# Reading a nanobody interface on an HMA domain

The target is an HMA domain-containing protein from Polynucleobacter, and the binder is a nanobody (VHH). All structures and binding effects here are computed estimates, untested by experiment. Residues are numbered sequentially along each chain, not by an antibody scheme.

Target sequence: MNEIHLNVQDMESQACIKSITKALQDLHGVKSVHVDIQSGRVEITRTVDKSDDLIHALDAVGYPSSLDLDEQ

Starting nanobody: QVQLQESGGGSVQAGGSLTLSCAASGYIDSDSEMGWFRQAPGKENEGVAAIKLRSGSTTYADSVKGRFTISRDNAKDTVYLRMNSLKPEDTAIYYCASGYFDPATETASGYWGQGTQVTVSS

Computed backbone of the complex, before any changes:
């Protein structure tokens, strides 16, 4: 099981949670999503070690994102 | 750290019935909601039915009211979707989901299974 951390822009309300969750839940091997609106962080657990499709899916629904390489 | 496993899908003639099951492994918070959504080919995901674990309160999409029933086993974290009077438009992959939103911290968690196919022939 692989954990992927994204920084997601423009998360401002509960409505973004539904859009983000819906965009990610159809992608291969995604098992869970955790969203923190205040920090703009999204954590994804999935069966494959892959992030590009997650980022593209979020971009397609209006939530540009990047891998969280600076998490501390 | 919650895994959801669906079962009970299959093929049936229009007017028939199926019951889907969703078993959860791991801890699910009592304030969580569990339910079902579905995705038909070429369509967006549609919420079907949900049950709040603490209260037992249920909600249904208008398209399934009176035909589908969601229930839970109080002794287990297992949720059922009894589907009656099935129509070809009910054909979809059905996913079990669990979710929890904390308004004080503005955080959300969601879990879902791999899906089970339901096919309804005319």
């Amino acid at each position: 099981m692989n954990e992927i951390h994204l920084n997601v822009q423009d998360m401002e309300s509960q409505a973004c949670i539904k859009s983000i969750t819906k965009a990610l839940q159809d992608l291969h091997g995604v098992k869970s999503v955790h969203v923190d609106i205040q920090s703009g962080r999204v954590e994804i657990t999935r069966t494959v070690d892959k992030s590009d499709d997650l980022i593209h899916a979020l971009d397609a629904v209006g939530y540009p994102s990047s891998l969280d390489l600076d998490e501390q | 750290q919650v895994q959801l496993q669906e079962s009970g899908g299959g093929s049936v003639q229009a007017g028939g019935s199926l019951t889907l099951s969703c078993a959860a492994s791991g801890y699910i918070d009592s304030d969580s909601e569990m339910g079902w959504f579905r995705q038909a080919p070429g369509k967006e995901n549609e919420g079907v039915a949900a049950i709040k674990l603490r209260s037992g309160s249920t909600t249904y999409a208008d398209s399934v009211k009176g035909r589908f029933t969601i229930s839970r086993d109080n002794a287990k974290d297992t949720v059922y979707l009894r589907m009656n009077s099935l129509k070809p438009e009910d054909t979809a992959i059905y996913y079990c989901a669990s979710g929890y939103f904390d308004p004080a911290t503005e955080t959300a968690s969601g879990y879902w299974g791999q899906g089970t196919q339901v096919t309804v022939s005319s």

The binder's CDR3 runs alongside a target strand. Binder residues E106, A108, G110 and framework W112 pair their backbones with target I37, V35, V33 and K31, respectively. Between them, binder T107, S109 and Y111 meet target D36, H34 and S32.

On the target's helical side, binder F101 rests against Q14 and I17, and W112 against T21 and Q25. Binder framework residues F37, Q39, E44 and N45 reach target K22, Q25 and D26. Each mutant is made from, and compared with, the best design so far.

## 1. F101G/S109A/G110I

Does F101G/S109A/G110I damage binding to the target?

Result: It does; predicted binding suffers badly. No reliable pose emerges. The mutations remove the ring covering target Q14 and I17, delete the hydroxyl near target H34, and add bulk beside target V33. Their effects cannot be separated.

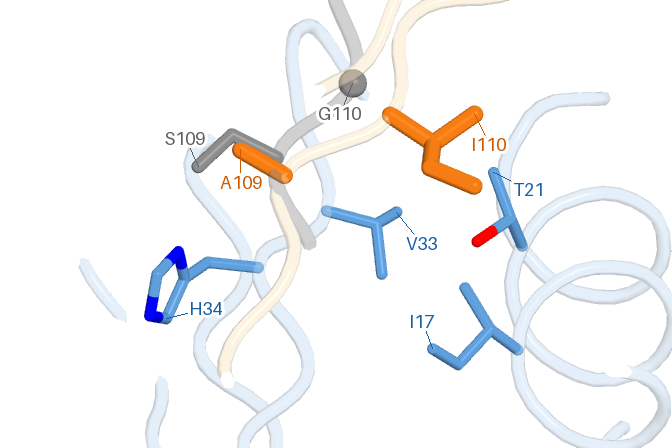
G110I and S109A near target I17, T21, V33 and H34, with old side chains gray, new ones orange and target residues blue. Each close-up shows one of several predicted models, with close polar atoms joined by dashes; the text follows the consensus of the predictions, so the two can differ.

## 2. F101W/A108E/S109G

Is F101W/A108E/S109G favourable or unfavourable for binding?

Result: Strongly unfavourable, by prediction. The binder cannot be placed with confidence. Glutamate brings charge where alanine touches the hydrophobic target I17, a plausible problem, though the larger ring at 101 and flexible glycine at 109 may contribute.

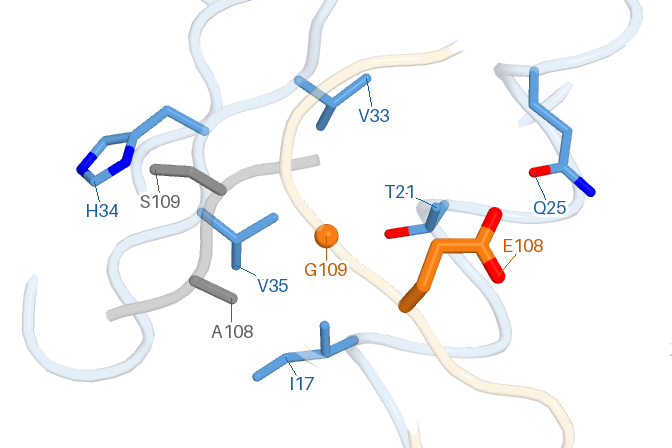
A108E and S109G overlaid on the earlier pose, near target I17, V33, H34 and V35.

## 3. E106Y/A108D/G110N

Is E106Y/A108D/G110N a gain, a loss or a wash?

Result: A large predicted loss. The binding mode becomes uncertain. All three positions pair with the target backbone in the starting design, and polar side chains at 108 and 110 may suit the nonpolar surface around target I17 and V33 poorly.

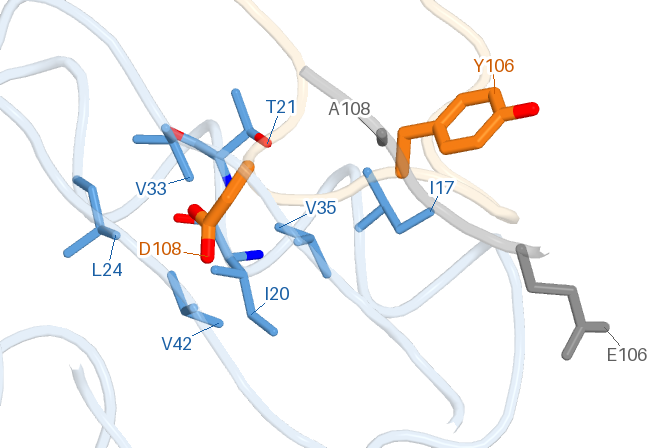
E106Y and A108D overlaid on the earlier pose, near target I17, T21, V33 and V35.

## 4. F101R/T105G/G110E

Would F101R/T105G/G110E tighten or loosen the grip on the target?

Result: Loosen it greatly, the model suggests. No dependable pose remains. Binder T105 only grazes target Q38, so the new charges near target I17 and V33 are likelier culprits, although neither is tested alone.

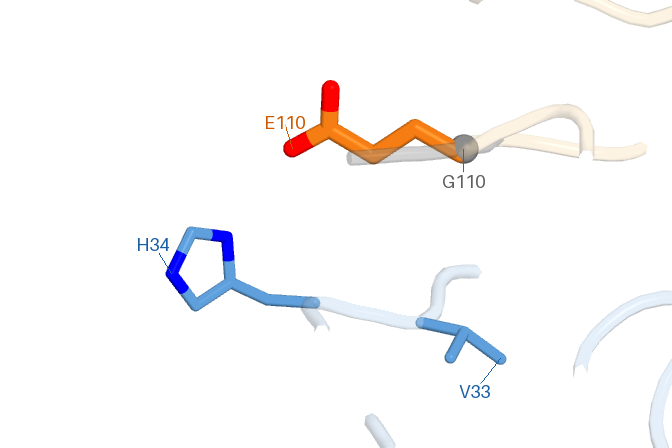
G110E overlaid on the earlier pose, beside target V33 and H34.

## 5. E106R

How does E106R affect affinity for the target?

Result: Predicted affinity decreases. The original glutamate lies against target I37 and Q38 and hydrogen-bonds to both, whereas the mutant has no settled pose. Arginine's length or positive charge may fit this loop poorly.

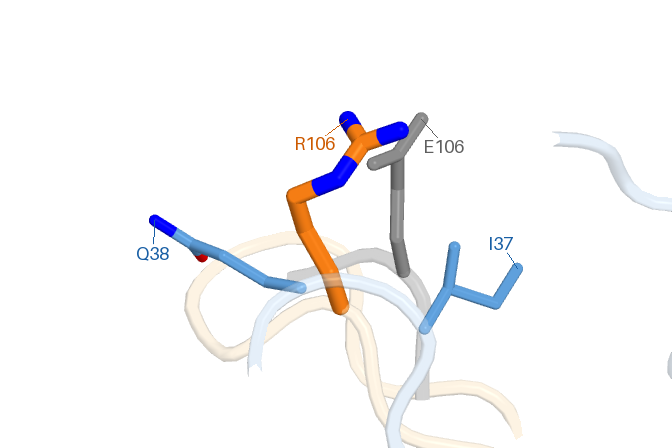
E106R beside target I37 and Q38.

## 6. T107V/A108Y/Y111Q

Does T107V/A108Y/Y111Q harm binding?

Result: It does; modelled binding suffers. The placement is unreliable. Tyrosine may be too large for alanine's spot against target I17, but the side chains facing target H34, D36 and S32 change too.

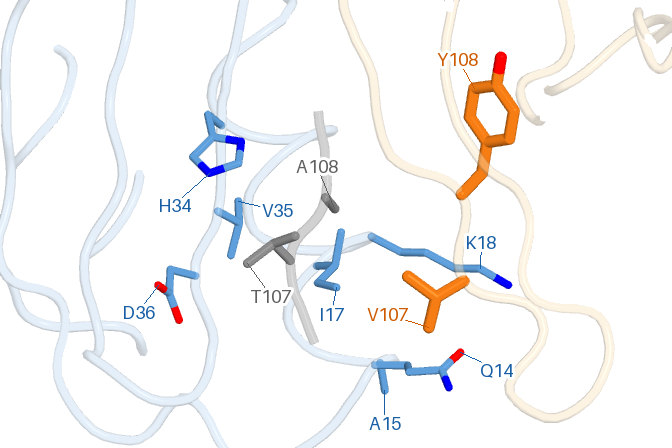
T107V and A108Y overlaid on the earlier pose, near target I17, H34, V35 and D36.

## 7. A108V

Is A108V favourable or unfavourable?

Result: Very unfavourable in the model. Alanine touches target I17 while its backbone pairs with target V35. Adding just two methyl groups leaves no convincing pose, which suggests that the paired backbones leave little room here.

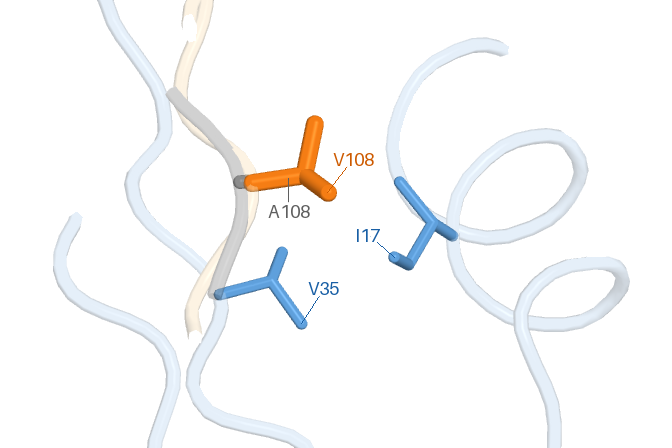
A108V overlaid on the earlier pose, beside target I17 and V35.

## 8. R54E/G99Y/Y111V

R54E/G99Y/Y111V: gain, loss or wash?

Result: A predicted gain, and this mutant becomes the best design so far. Binder Y99 reaches the target helix, lying against T21 and hydrogen-bonding to Q25, where glycine makes no lasting contact. V111 keeps the contact with target S32, and CDR2 position 54 stays off the interface.

Binder N45 engages target D26 more fully, while S109 loses its hydrogen bond to target H34. The new helix contacts could explain the gain, but the three mutations share the credit.

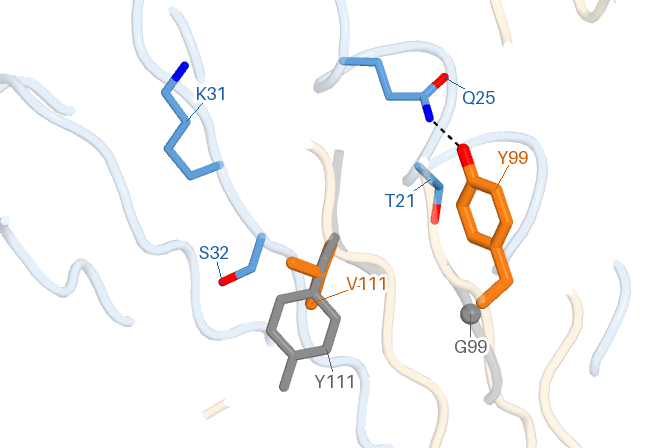
Y111V and G99Y with target T21, Q25, K31 and S32.

## 9. Y99W

Would Y99W tighten or loosen the grip?

Result: It is predicted to loosen it sharply. No trustworthy pose is found. Tryptophan lacks tyrosine's hydroxyl for bonding to target Q25, and its wider ring may crowd the space beside target T21.

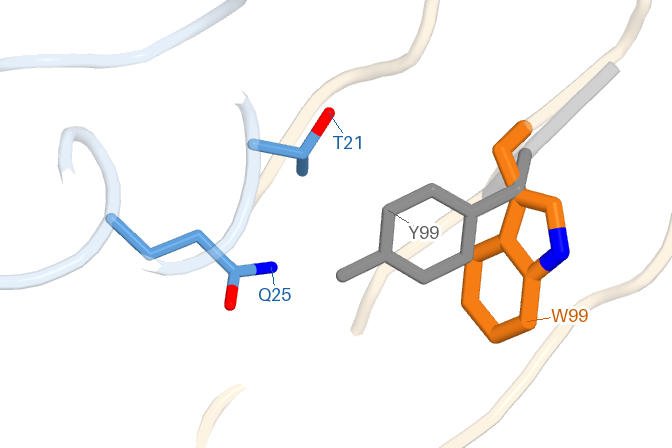
Y99W overlaid on the earlier pose, near target T21 and Q25.

## 10. F101N/E106Q/T107K

What does F101N/E106Q/T107K do to affinity?

Result: It has no discernible effect on computed affinity and is not carried forward. Binder N101 trades packing on target Q14 and I17 for a hydrogen bond to Q14. Q106 keeps its backbone bond to target I37 but loses the Q38 contacts.

Binder K107 still lies against target D36, and S109 now rests on target H34. These positions evidently allow some variation, though gains and losses may be cancelling.

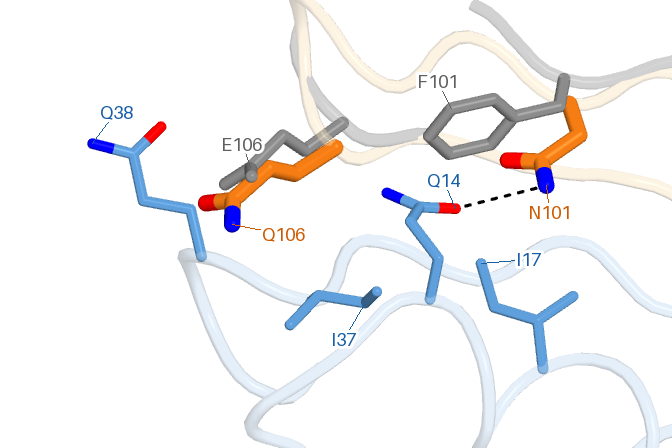
E106Q and F101N with target Q14, I17, I37 and Q38.

## 11. T107D/S109Y/V111L

Does T107D/S109Y/V111L damage binding?

Result: It does, severely, according to the prediction. The binder has no clear placement. Aspartate at 107 may repel target D36, while tyrosine and leucine add bulk near target H34 and S32. None is isolated as the cause.

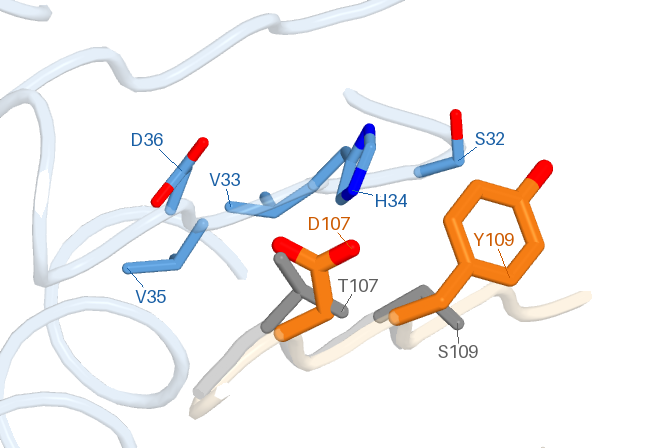
T107D and S109Y along target S32 to D36.

## 12. Y100R

Is Y100R favourable or unfavourable for binding?

Result: Favourable, by prediction, so it joins the best design so far. Neither side chain touches the target consistently, and binder N45 even loses its packing on target D26. The contacts do not explain the improvement.

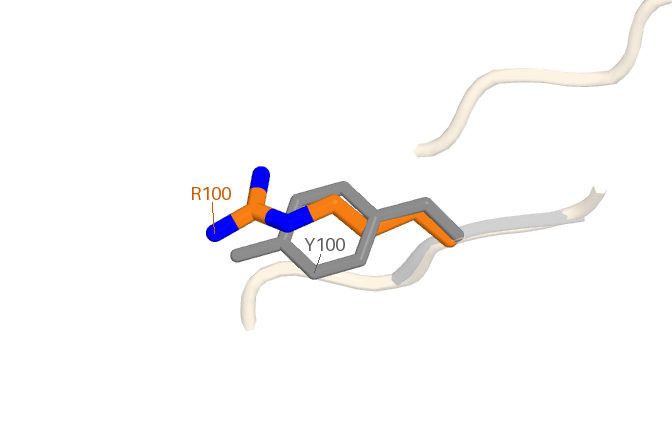
Y100R, with no target residue near enough to draw.

## 13. Y99Q/F101S/A108T

Is Y99Q/F101S/A108T a gain, a loss or a wash?

Result: A heavy computed loss. The pose is no longer well defined. Two aromatic rings facing the target helix disappear, and threonine at 108 branches like the poorly tolerated valine. Either change could matter.

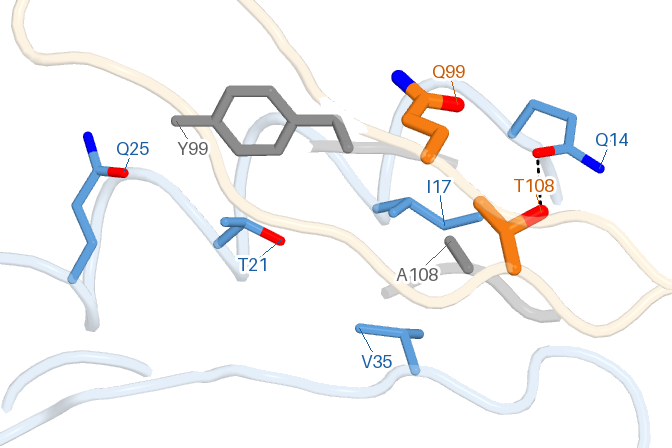
A108T and Y99Q with target Q14, I17, T21, Q25 and V35.

## 14. G110T

Would G110T tighten or loosen the grip?

Result: Tighten it, the model suggests, and the mutation is carried forward. Threonine keeps the backbone bond to target V33 and adds packing on target T21. Its compact, branched side chain suits a strand and probably fills space that glycine leaves empty.

Binder T107 and S109 regain contacts with target H34. The predicted gain comes despite lost contacts from binder F37 and Y99 to target Q25, and a lost hydrogen bond from W112 to target V30.

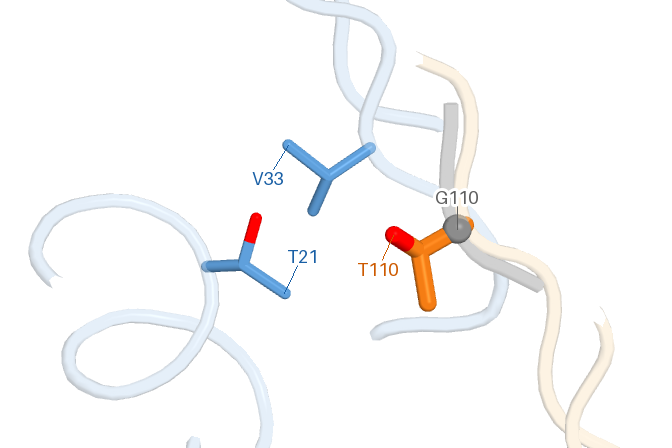
G110T beside target T21 and V33.

## 15. T110L

How does T110L affect affinity?

Result: Modelled affinity decreases. Leucine retains the contacts with target T21 and V33, and the binder framework gains contacts with target K22 and Q25. However, binder W112 loses its packing on target T21 and S32, and T107 on target H34. The longer side chain may push its neighbours out of place.

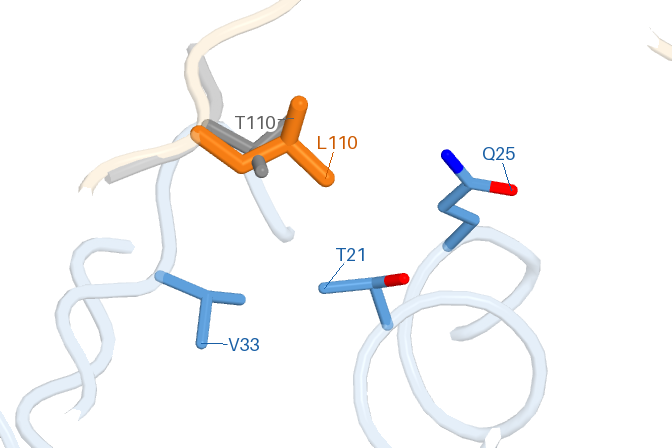
T110L with target T21, Q25 and V33.

## 16. F101Y/T107V/V111P

Does F101Y/T107V/V111P hurt binding?

Result: It does; expected binding falls steeply. No credible pose results. Proline may distort the backbone between binder T110 and W112, both paired with the target strand. The hydroxyl added at 101 and the one removed at 107 could also contribute.

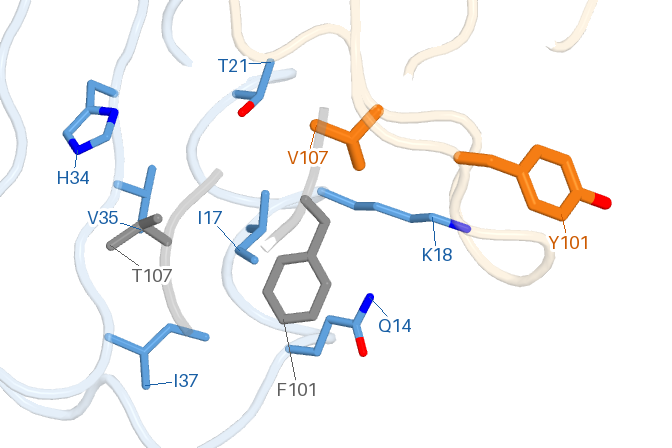
T107V and F101Y overlaid on the earlier pose, near target Q14, I17, H34 and V35.

## 17. F101E/T107I/A108V

Is F101E/T107I/A108V favourable or unfavourable?

Result: Predicted to be highly unfavourable. The docking is uncertain. A108V is damaging alone in mutant 7 and may suffice here, although glutamate near target I17 and isoleucine near target D36 are also doubtful matches.

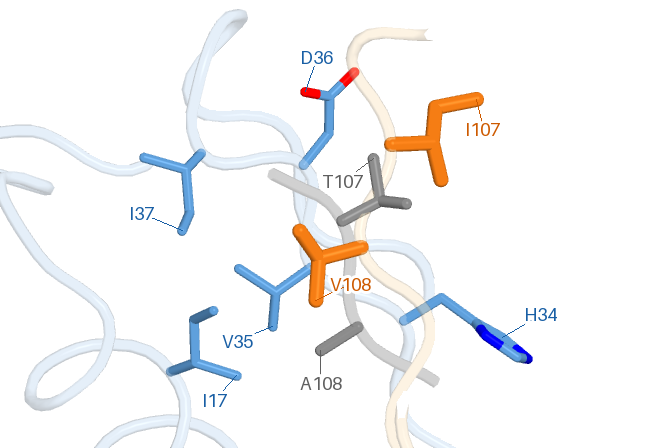
A108V and T107I with target I17, H34, V35, D36 and I37.

## 18. A108E

A108E: gain, loss or wash?

Result: A large modelled loss. Alanine's snug contact with target I17 gives way to an unresolved pose. Glutamate adds both bulk and charge, and since neutral valine also fares badly, size alone may be enough.

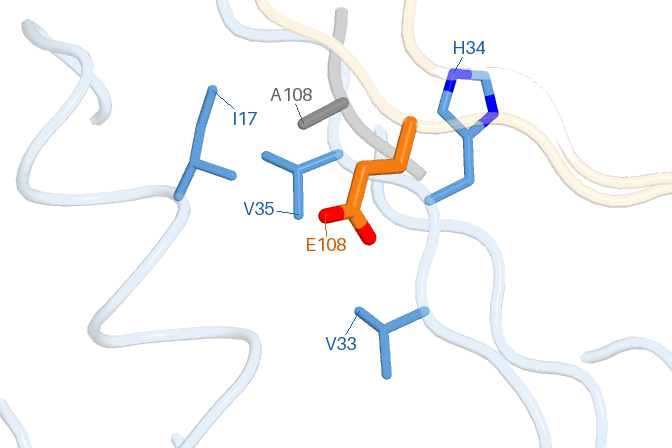
A108E near target I17, V33, H34 and V35.

## 19. T110W

Would T110W tighten or loosen the grip?

Result: Loosen it considerably, by prediction. Tryptophan keeps the backbone bond to target V33 and the packing on target T21, even adding a hydrogen bond to T21. These contacts do not explain the drop, but as with leucine, excess bulk is a reasonable suspicion.

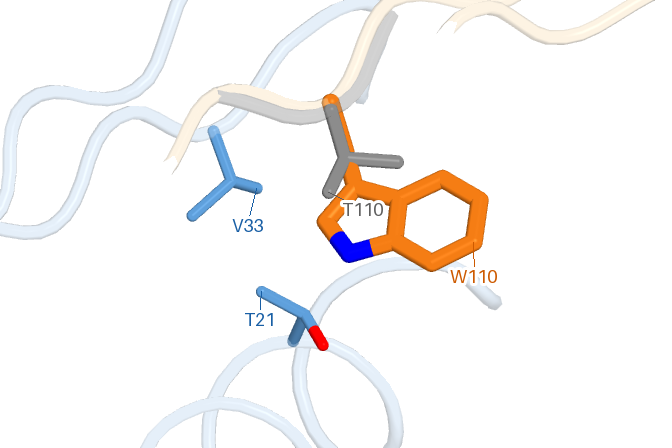
T110W beside target T21 and V33.

## What the target wants from a binder

The best design overall is mutant 14, carrying R54E/G99Y/Y100R/G110T/Y111V. It is predicted to bind far better than the start, with a confidently modelled interface.

Final nanobody: QVQLQESGGGSVQAGGSLTLSCAASGYIDSDSEMGWFRQAPGKENEGVAAIKLESGSTTYADSVKGRFTISRDNAKDTVYLRMNSLKPEDTAIYYCASYRFDPATETASTVWGQGTQVTVSS

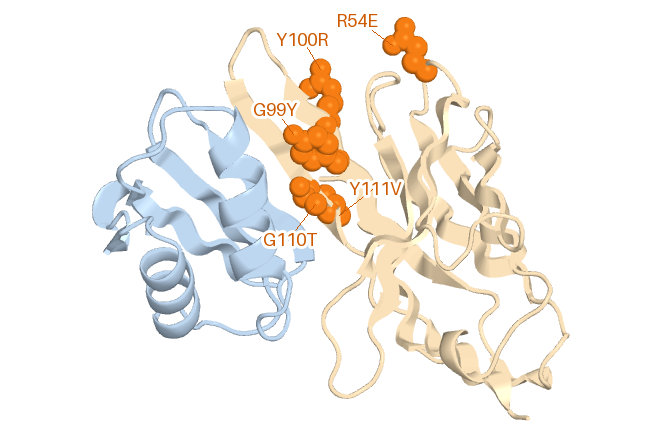
The final complex, with the target pale blue, the binder pale orange and the changed side chains as orange spheres.

The predictions favor a binder strand whose positions 106, 108, 110 and 112 pair with the backbone of target I37, V35, V33 and K31. Side-chain size appears decisive. Alanine suits 108, against target I17, and every larger replacement tried appears in a poorer design. Threonine suits 110, against target T21, outperforming glycine, leucine and tryptophan.

Around this core, the favored binder keeps F101 over target Q14 and I17, E106 by target Q38, and the never-mutated W112 against target T21 and Q25. Small polar T107 and S109 meet target H34, while V111 covers target S32. Asparagine at 101, glutamine at 106 and lysine at 107 are tolerated together. Tyrosine is preferred to tryptophan at 99, and arginine helps at 100 without a direct contact.

The predictions argue against bulk or charge at 108, large side chains at 110 and arginine at 106. Aspartate at 107 and proline at 111 are also suspect, though seen only in combinations.